Student: The target is a capsule synthesis protein CapA domain-containing protein from Gammaproteobacteria.

Target sequence: MVICHWGVDFKLIHPEQEKLAKVLTQIGADVVIGHGAHTLQPIQSIHQKPVIFGIGNGVFNSNGHFEKYQALPYGAVVRINLSQSQLKLYPIYTHNQKTFWQPHIVDELQFEQAKSLLTHQLDPANYIVGQDDLGHYLQLNF

Starting minibinder: QKVADPNDYYIFTISLEKPSEEELEEAKQRMFDLLRPGGIEEHVLKEEKPSDTTLPLILQPLAQ

Computed backbone of the complex, before any changes:
């Protein structure tokens, strides 16, 4: 498991992110989790390994600039089980002015928005949609 | 409350500009509160400390 700080604030995946992810998966990383762009970025399968390019923010102080950049007001929590080689991604709602700086797990409608963004570069066979006591999730096996 | 799997880890970010110690602890607590409905209890924190104001956290649930 590799955690990367990369990307341009509120932007789509930068080519340098893709270049580094290819190197990391080539040299043996089983999963890559990116952050630093302050917004959700898509998931890709690279060398058959899941790469989450951006999990966005959990707690942050600003309003988030989501409207300015036409970005969704979502972050995510990653739950990873190393013995099962399983990852669950739980989108969270992070619109500070509406949540009063307390993020929460997304509802079903918000989940569909986050899922669309996260999975649009994945084959549907490469992820599982589910729900548990924590909330709605995307499951990736690695 | 569920029995915690010792191989479960929770990864999220806290993004604060030059936080005080109190601001950082409050932010951690807000993420714990978010995770509490799923049966996550307070547990040993594993932290990855960046050189800037962004802090990725790795949480491991307390076993049994």
């Amino acid at each position: 498991m590799v955690i990367c700080h990369w990307g341009v604030d509120f932007k789509l995946i930068h080519p340098e992110q893709e270049k580094l992810a290819k190197v990391l998966t080539q040299i043996g990383a089983d999963v890559v989790i990116g952050h630093g762009a302050h917004t959700l970025q898509p998931i890709q399968s690279i060398h058959q390994k899941p790469v989450i390019f951006g999990i966005g923010n959990g707690v942050f102080n600003s309003n988030g600039h989501f409207e300015k950049y036409q970005a969704l007001p979502y972050g995510a929590v990653v739950r990873i089980n190393l013995s099962q080689s399983q990852l669950k991604l739980y989108p969270i709602y992070t619109h500070n002015q509406k949540t009063f700086w307390q993020p929460h797990i997304v509802d079903e409608l918000q989940f569909e928005q986050a899922k669309s963004l996260l999975t649009h570069q994945l084959d549907p066979a490469n992820y599982i949609v589910g729900q548990d006591d924590l909330g709605h999730y995307l499951q990736l096996n690695f | 409350q569920k029995v915690a799997d010792p191989n479960d880890y929770y990864i999220f970010t806290i993004s604060l500009e030059k936080p005080s110690e109190e601001e950082l602890e409050e932010a951690k607590q807000r993420m714990f509160d978010l995770l509490r409905p799923g049966g996550i209890e307070e547990h040993v924190l594993k932290e990855e400390k960046p050189s800037d104001t962004t802090l990725p956290l790795i949480l491991q649930p307390l076993a049994q």

The structures are computed, and every statement about binding is inferred from them rather than measured.

What does the binder mutation G38N do?

Tutor: It is predicted to leave binding about the same. The glycine, in helix 1, only grazes target L134. Asparagine rests against that leucine and hydrogen-bonds to its backbone, but the added contacts bring no evident benefit. The starting design remains the current lead.

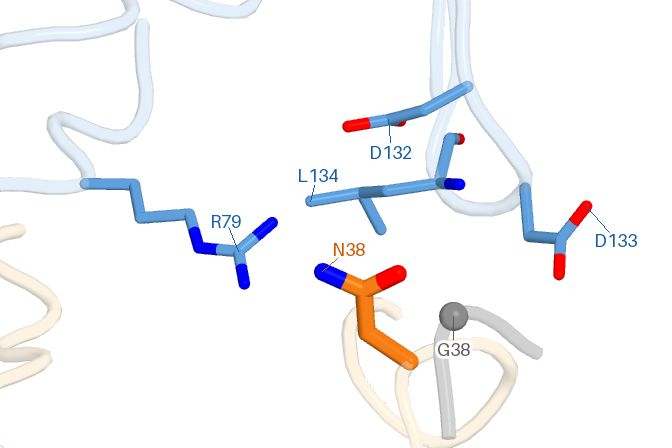
G38N near target R79, D133 and L134, with the old residue gray, the new side chain orange and target residues blue. Throughout, dashed lines are the polar contacts of just the one model drawn; some don't hold up in repeat predictions, and the text doesn't count them.

Student: What about D8E together with P50V?

Tutor: This mutant is expected to be a stronger binder, and it becomes the current lead. In binder strand 1, D8 forms a salt bridge with target R79 and a hydrogen bond to N81. The longer glutamate gives up that hydrogen bond but keeps the bridge and also lies against R79. Position 50, in strand 2, has no consistent target contact as proline or valine. Since the mutations come together, neither can take the credit alone.

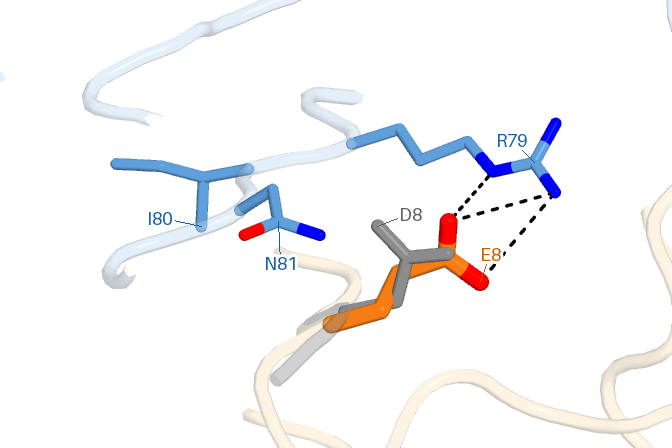
D8E beside target R79, I80 and N81.

Student: How does R30I fare on that background?

Tutor: Predicted binding hardly changes, so arginine stays. From helix 1, it contacts target V59, W101 and Q102, with hydrogen bonds to the last two. Isoleucine loses those bonds and sits against V59, Q102 and P103, while contacts shift around binder T13, S15 and L16. The arginine's hydrogen bonds appear dispensable.

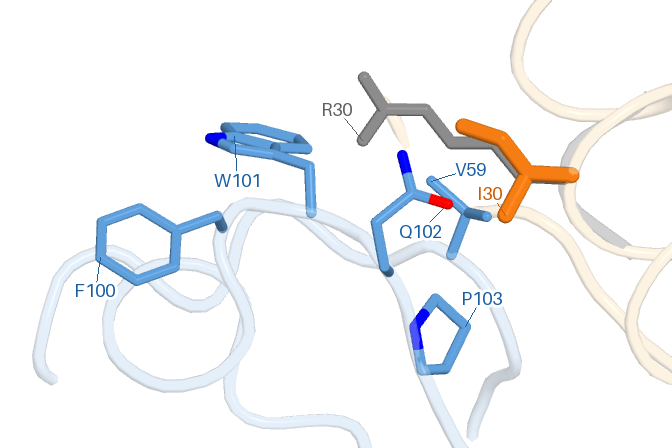
R30I with target V59, W101, Q102 and P103.

Student: And M31Q, next door?

Tutor: It is predicted to weaken binding greatly. The methionine lies against target G58 and V59. The mutant cannot be placed reliably on the target, so its contacts are unknown. A plausible explanation is that this nonpolar spot offers a polar amide nothing to replace the water it must shed.

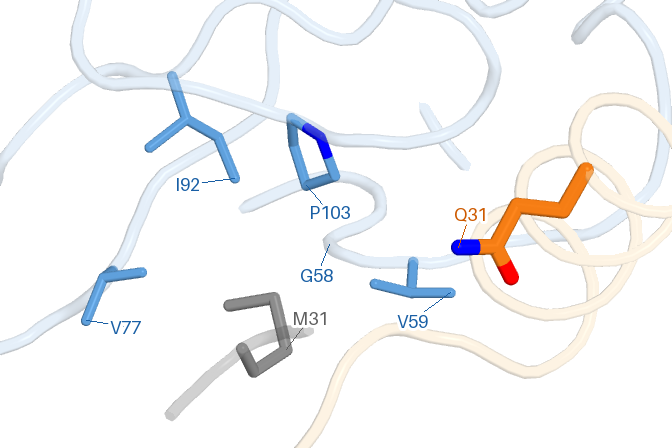
M31Q laid onto the earlier design's pose, near target G58, V59, V77, I92 and P103.

Student: What happens with R30Q?

Tutor: The mutant is expected to bind about as well as the current lead, which stays. Of the arginine's target partners, glutamine keeps only Q102, and without a hydrogen bond. Contacts along binder strand 1 rearrange again. Evidently position 30 can accept an uncharged residue, either polar or nonpolar.

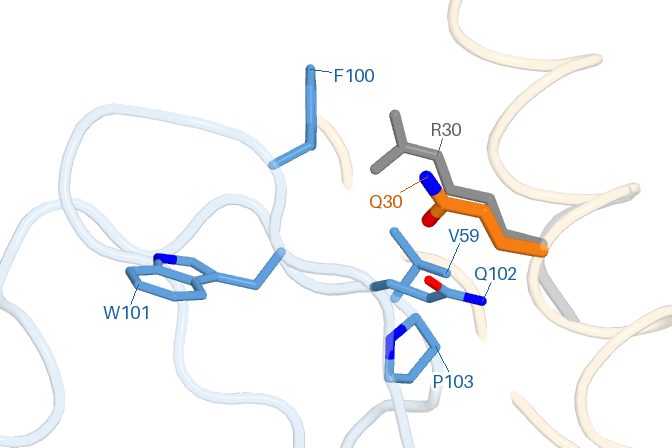
R30Q with target V59, W101 and Q102.

Student: What does L16I do?

Tutor: It makes little difference to predicted binding and is not kept. Leucine, in a binder loop, touches target F60 and N61, whereas its isomer reaches only N61. That suggests this contact with F60 contributes little.

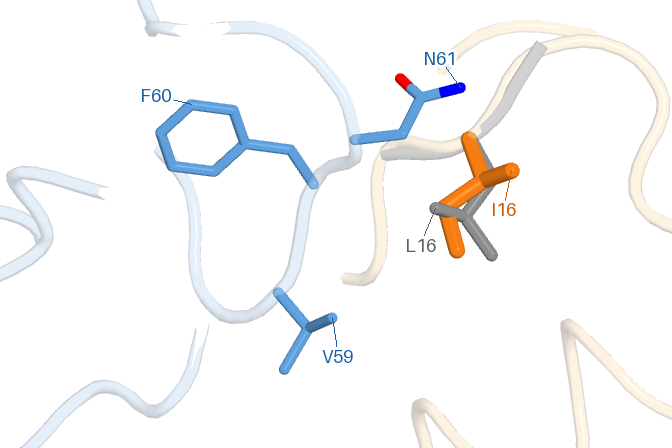
L16I beside target V59, F60 and N61.

Student: How about F12N?

Tutor: A weaker binder is expected. The phenylalanine in strand 1 only brushes target I55 and V77, while asparagine contacts V77 and hydrogen-bonds to the backbone of A76. Those contacts do not explain the loss. Perhaps the ring supports the binder's own fold, or burying an amide costs more than its bond repays.

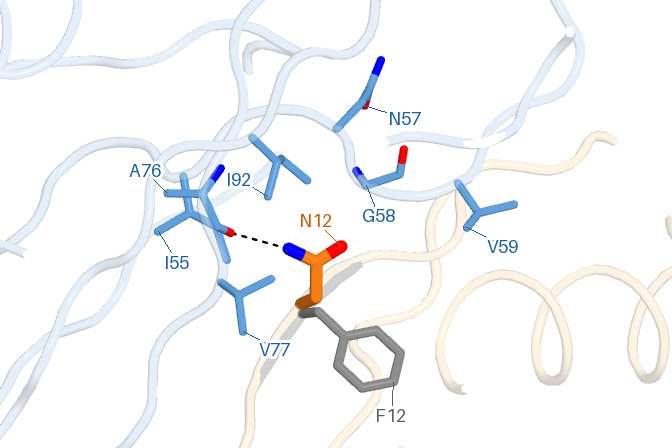
F12N near target I55, A76 and V77.

Student: And Y9F?

Tutor: This mutation is predicted to strengthen binding and joins the current lead. Both residues pair their strand 1 backbone with target I80 and lay a ring against I80 and L82. Removing the hydroxyl may suit those nonpolar neighbors. Farther along, binder S15 gains a backbone hydrogen bond with target N61, and binder T13 loses a bond to target G58, so the cause may not be purely local.

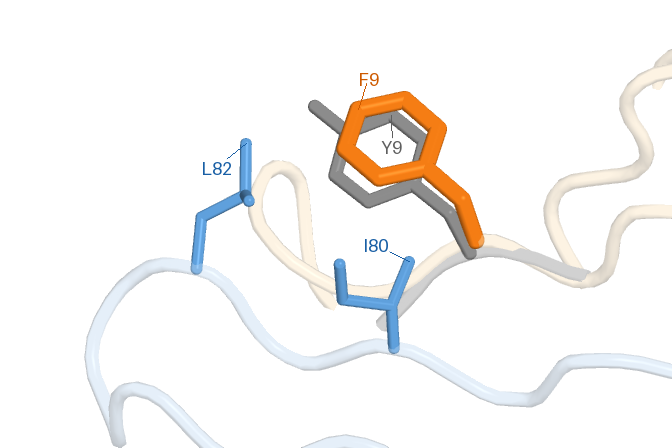
Y9F beside target I80 and L82.

Student: What comes of L34Q?

Tutor: Binding is predicted to weaken. From helix 1, leucine nestles among target I92, P103, H104 and I105, and glutamine retains only I92 and H104. Binder F12 and L35 also lose contacts, although Y10 gains one with target L134. This largely nonpolar patch probably prefers a hydrocarbon side chain to an amide.

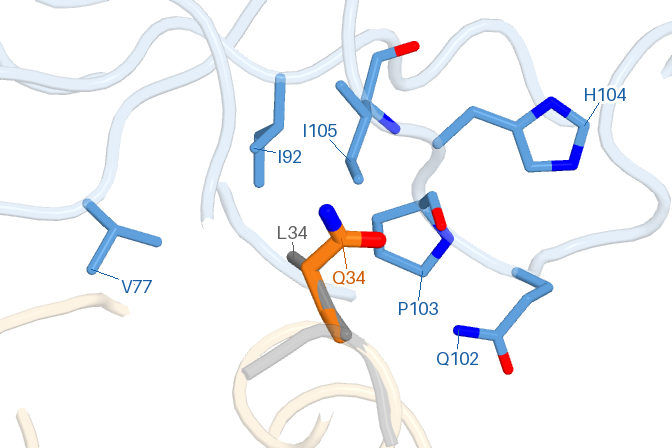
L34Q among target I92, P103, H104 and I105.

Student: How does I14L compare?

Tutor: It is expected to give a weaker binder. Either side chain reaches from strand 1 to target V59, so the contacts leave the result unexplained. Isoleucine branches close to the backbone and generally favors strands more than leucine does, which may matter here.

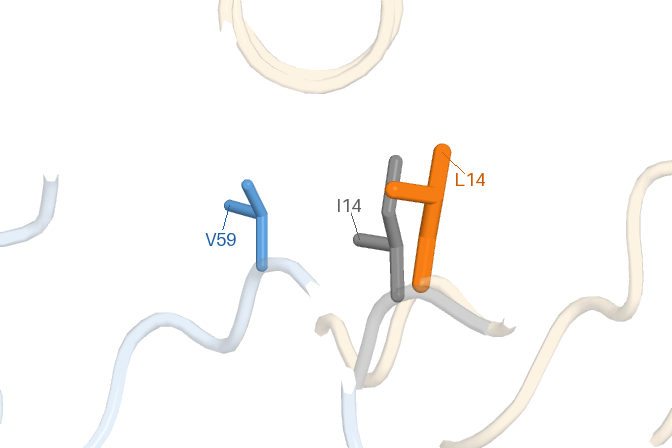
I14L beside target V59.

Student: What about L35S?

Tutor: This mutant is expected to be a much weaker binder. The leucine in helix 1 presses against target V77 and L134, while serine loses V77 and scarcely reaches L134. A small polar side chain likely leaves this hydrophobic surface poorly covered.

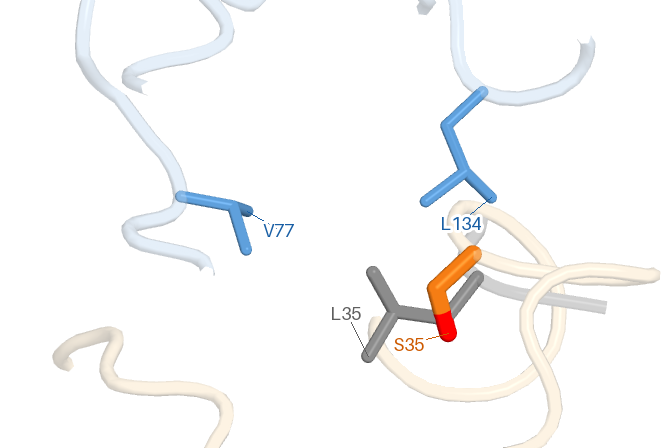
L35S with target V77 and L134.

Student: What does F9V do?

Tutor: It is predicted to weaken binding. Valine preserves the backbone hydrogen bond with target I80 but loses the ring's contacts with I80 and L82. Although it is hydrophobic and suits strands, it seems too short to reach across that pair.

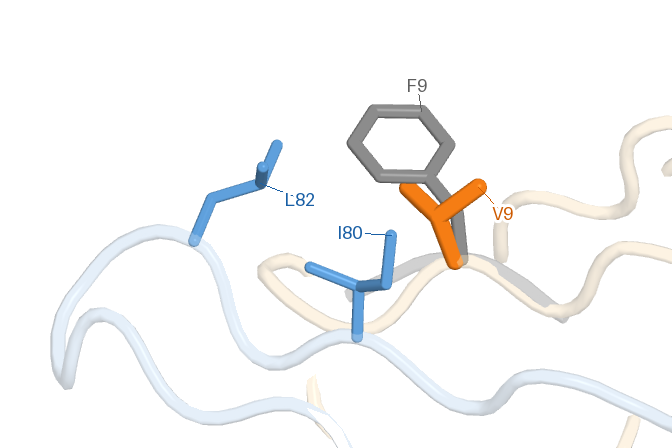
F9V beside target I80 and L82.

Student: And R30E?

Tutor: Here the prediction is a weaker binder. Glutamate touches only target Q102, losing V59, W101 and the arginine's hydrogen bonds, with some contacts shifting elsewhere. Glutamine gives up the same contacts at this position without a predicted penalty, so the negative charge is the likelier culprit.

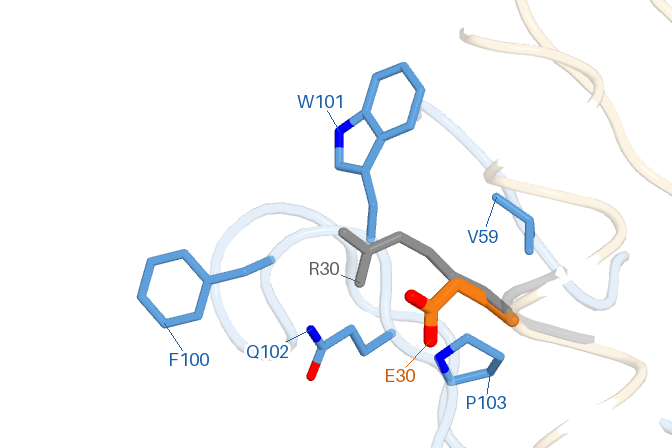
R30E with target V59, W101 and Q102.

Student: How does F12W turn out?

Tutor: Tryptophan is predicted to weaken binding. In the current lead, F12 rests on target V77, but the larger ring only skims I55, A76 and V77. Binder T13 gains hydrogen bonds while S15 loses its backbone bond with target N61, hinting that the bulk shifts the strand. Phenylalanine appears to fit better than either this or the small, polar asparagine.

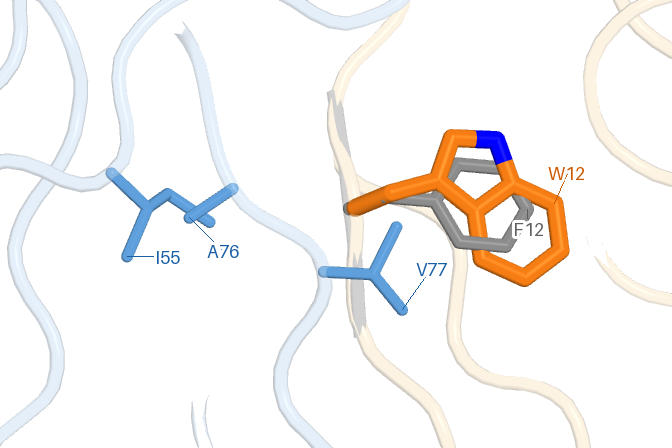
F12W near target I55, A76 and V77.

Student: What about combining F9I and L34F?

Tutor: The double mutant is expected to be a weaker binder. At position 9, isoleucine keeps the backbone bond to target I80 and contact with L82, but its side chain no longer meets I80. At 34, phenylalanine touches the same target residues as leucine. Other contacts shift too, and this mutant alone cannot tell us which mutation is responsible.

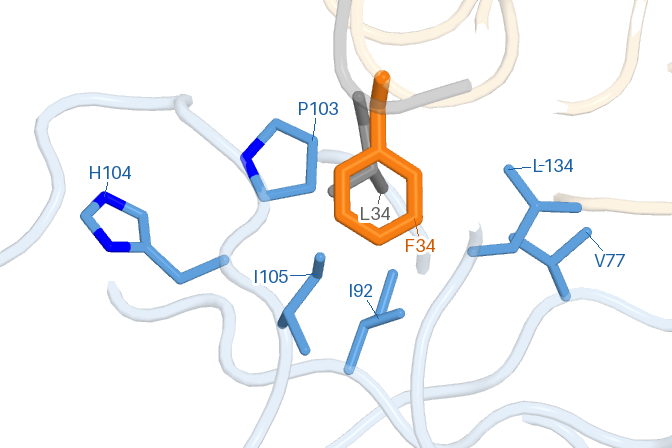
L34F among target I92, P103, H104 and I105.

Student: What is the effect of L16F?

Tutor: It is predicted to weaken binding. In the current lead, the loop's leucine contacts only target N61, and phenylalanine adds V59 and F60. However, binder F12 loses target V77, and binder S15 loses its backbone bond with N61, even as T13 gains bonds. Accommodating the ring may disturb the adjoining strand.

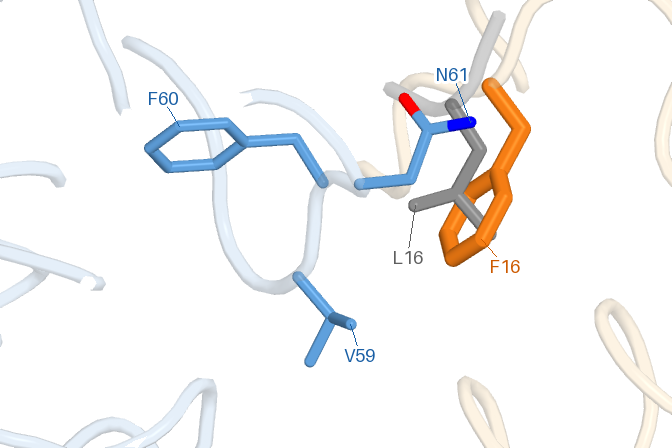
L16F beside target V59, F60 and N61.

Student: And F9I by itself?

Tutor: A weaker binder is expected. Isoleucine again keeps the backbone bond and target L82 while losing side-chain contact with I80. Binder E8 and V50 gain contacts, and F12 loses one. So F9I could account for the double mutant's result, leaving the effect of L34F unresolved. As with valine, a branched aliphatic group seems a poor substitute for the ring.

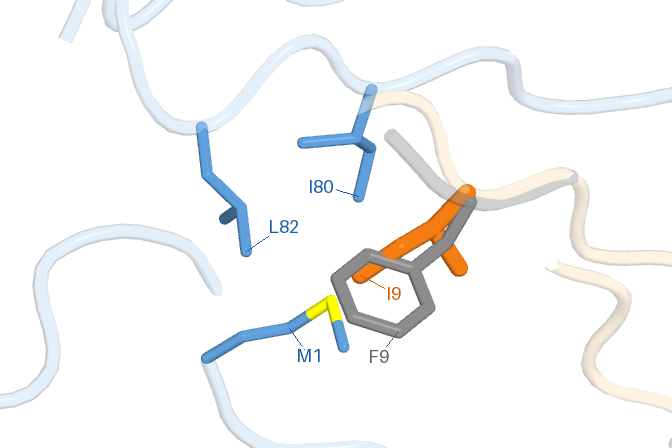
F9I near target M1, I80 and L82.

Student: What does P56L do?

Tutor: It is predicted to strengthen binding, and this mutant becomes the current lead. Proline, in strand 3, touches target H35. Leucine meets target I3 instead, which binder I58 no longer contacts, while binder V50 takes up H35. Binder L16 also moves from target N61 to W101. Leucine may fit the hydrophobic I3 well, and removing proline may let the strand adopt a more regular shape.

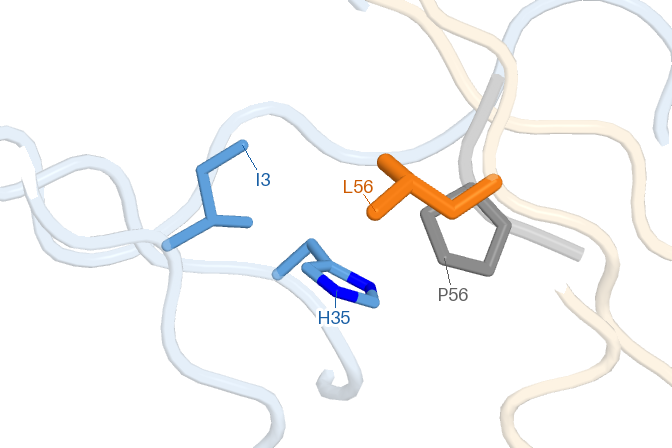
P56L with target I3 and H35.

Student: Which design comes out best overall?

Tutor: The one carrying D8E, Y9F, P50V and P56L. It is expected to be a much stronger binder than the starting design, and its interface is predicted with confidence.

Final sequence: QKVADPNEFYIFTISLEKPSEEELEEAKQRMFDLLRPGGIEEHVLKEEKVSDTTLLLILQPLAQ

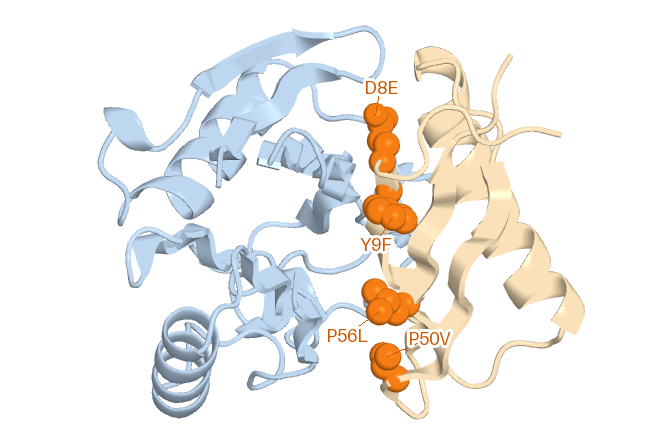
The final complex, with the target pale blue, the binder pale orange and side chains that differ from the start as orange spheres.

Student: What does this target want from a binder?

Tutor: The predictions favor an extended binder segment whose backbone pairs with the target: N7 with target L82, F9 with I80, I11 with V78, T13 with G58, and S15 with V59 and N61. Along it, they prefer phenylalanine at 9 to cover target I80 and L82, phenylalanine at 12, and isoleucine at 14 against target V59. An acidic residue at 8 maintains the salt bridge with target R79.

On helix 1, they favor nonpolar side chains: M31 against target G58 and V59, L34 against I92, H104 and I105, and L35 against V77 and L134. Leucine is also preferred at binder position 56, facing target I3, with V50 covering target H5 and H35.

The predictions argue against polar replacements at 31 and 35 above all, and also at 12 and 34. They disfavor valine or isoleucine at 9, leucine at 14, bulkier rings at 12 or 16, and glutamate at the otherwise tolerant position 30. Extra contacts alone do not reliably improve predicted binding, and the favored designs combine well-fitting hydrophobic side chains with intact backbone pairing.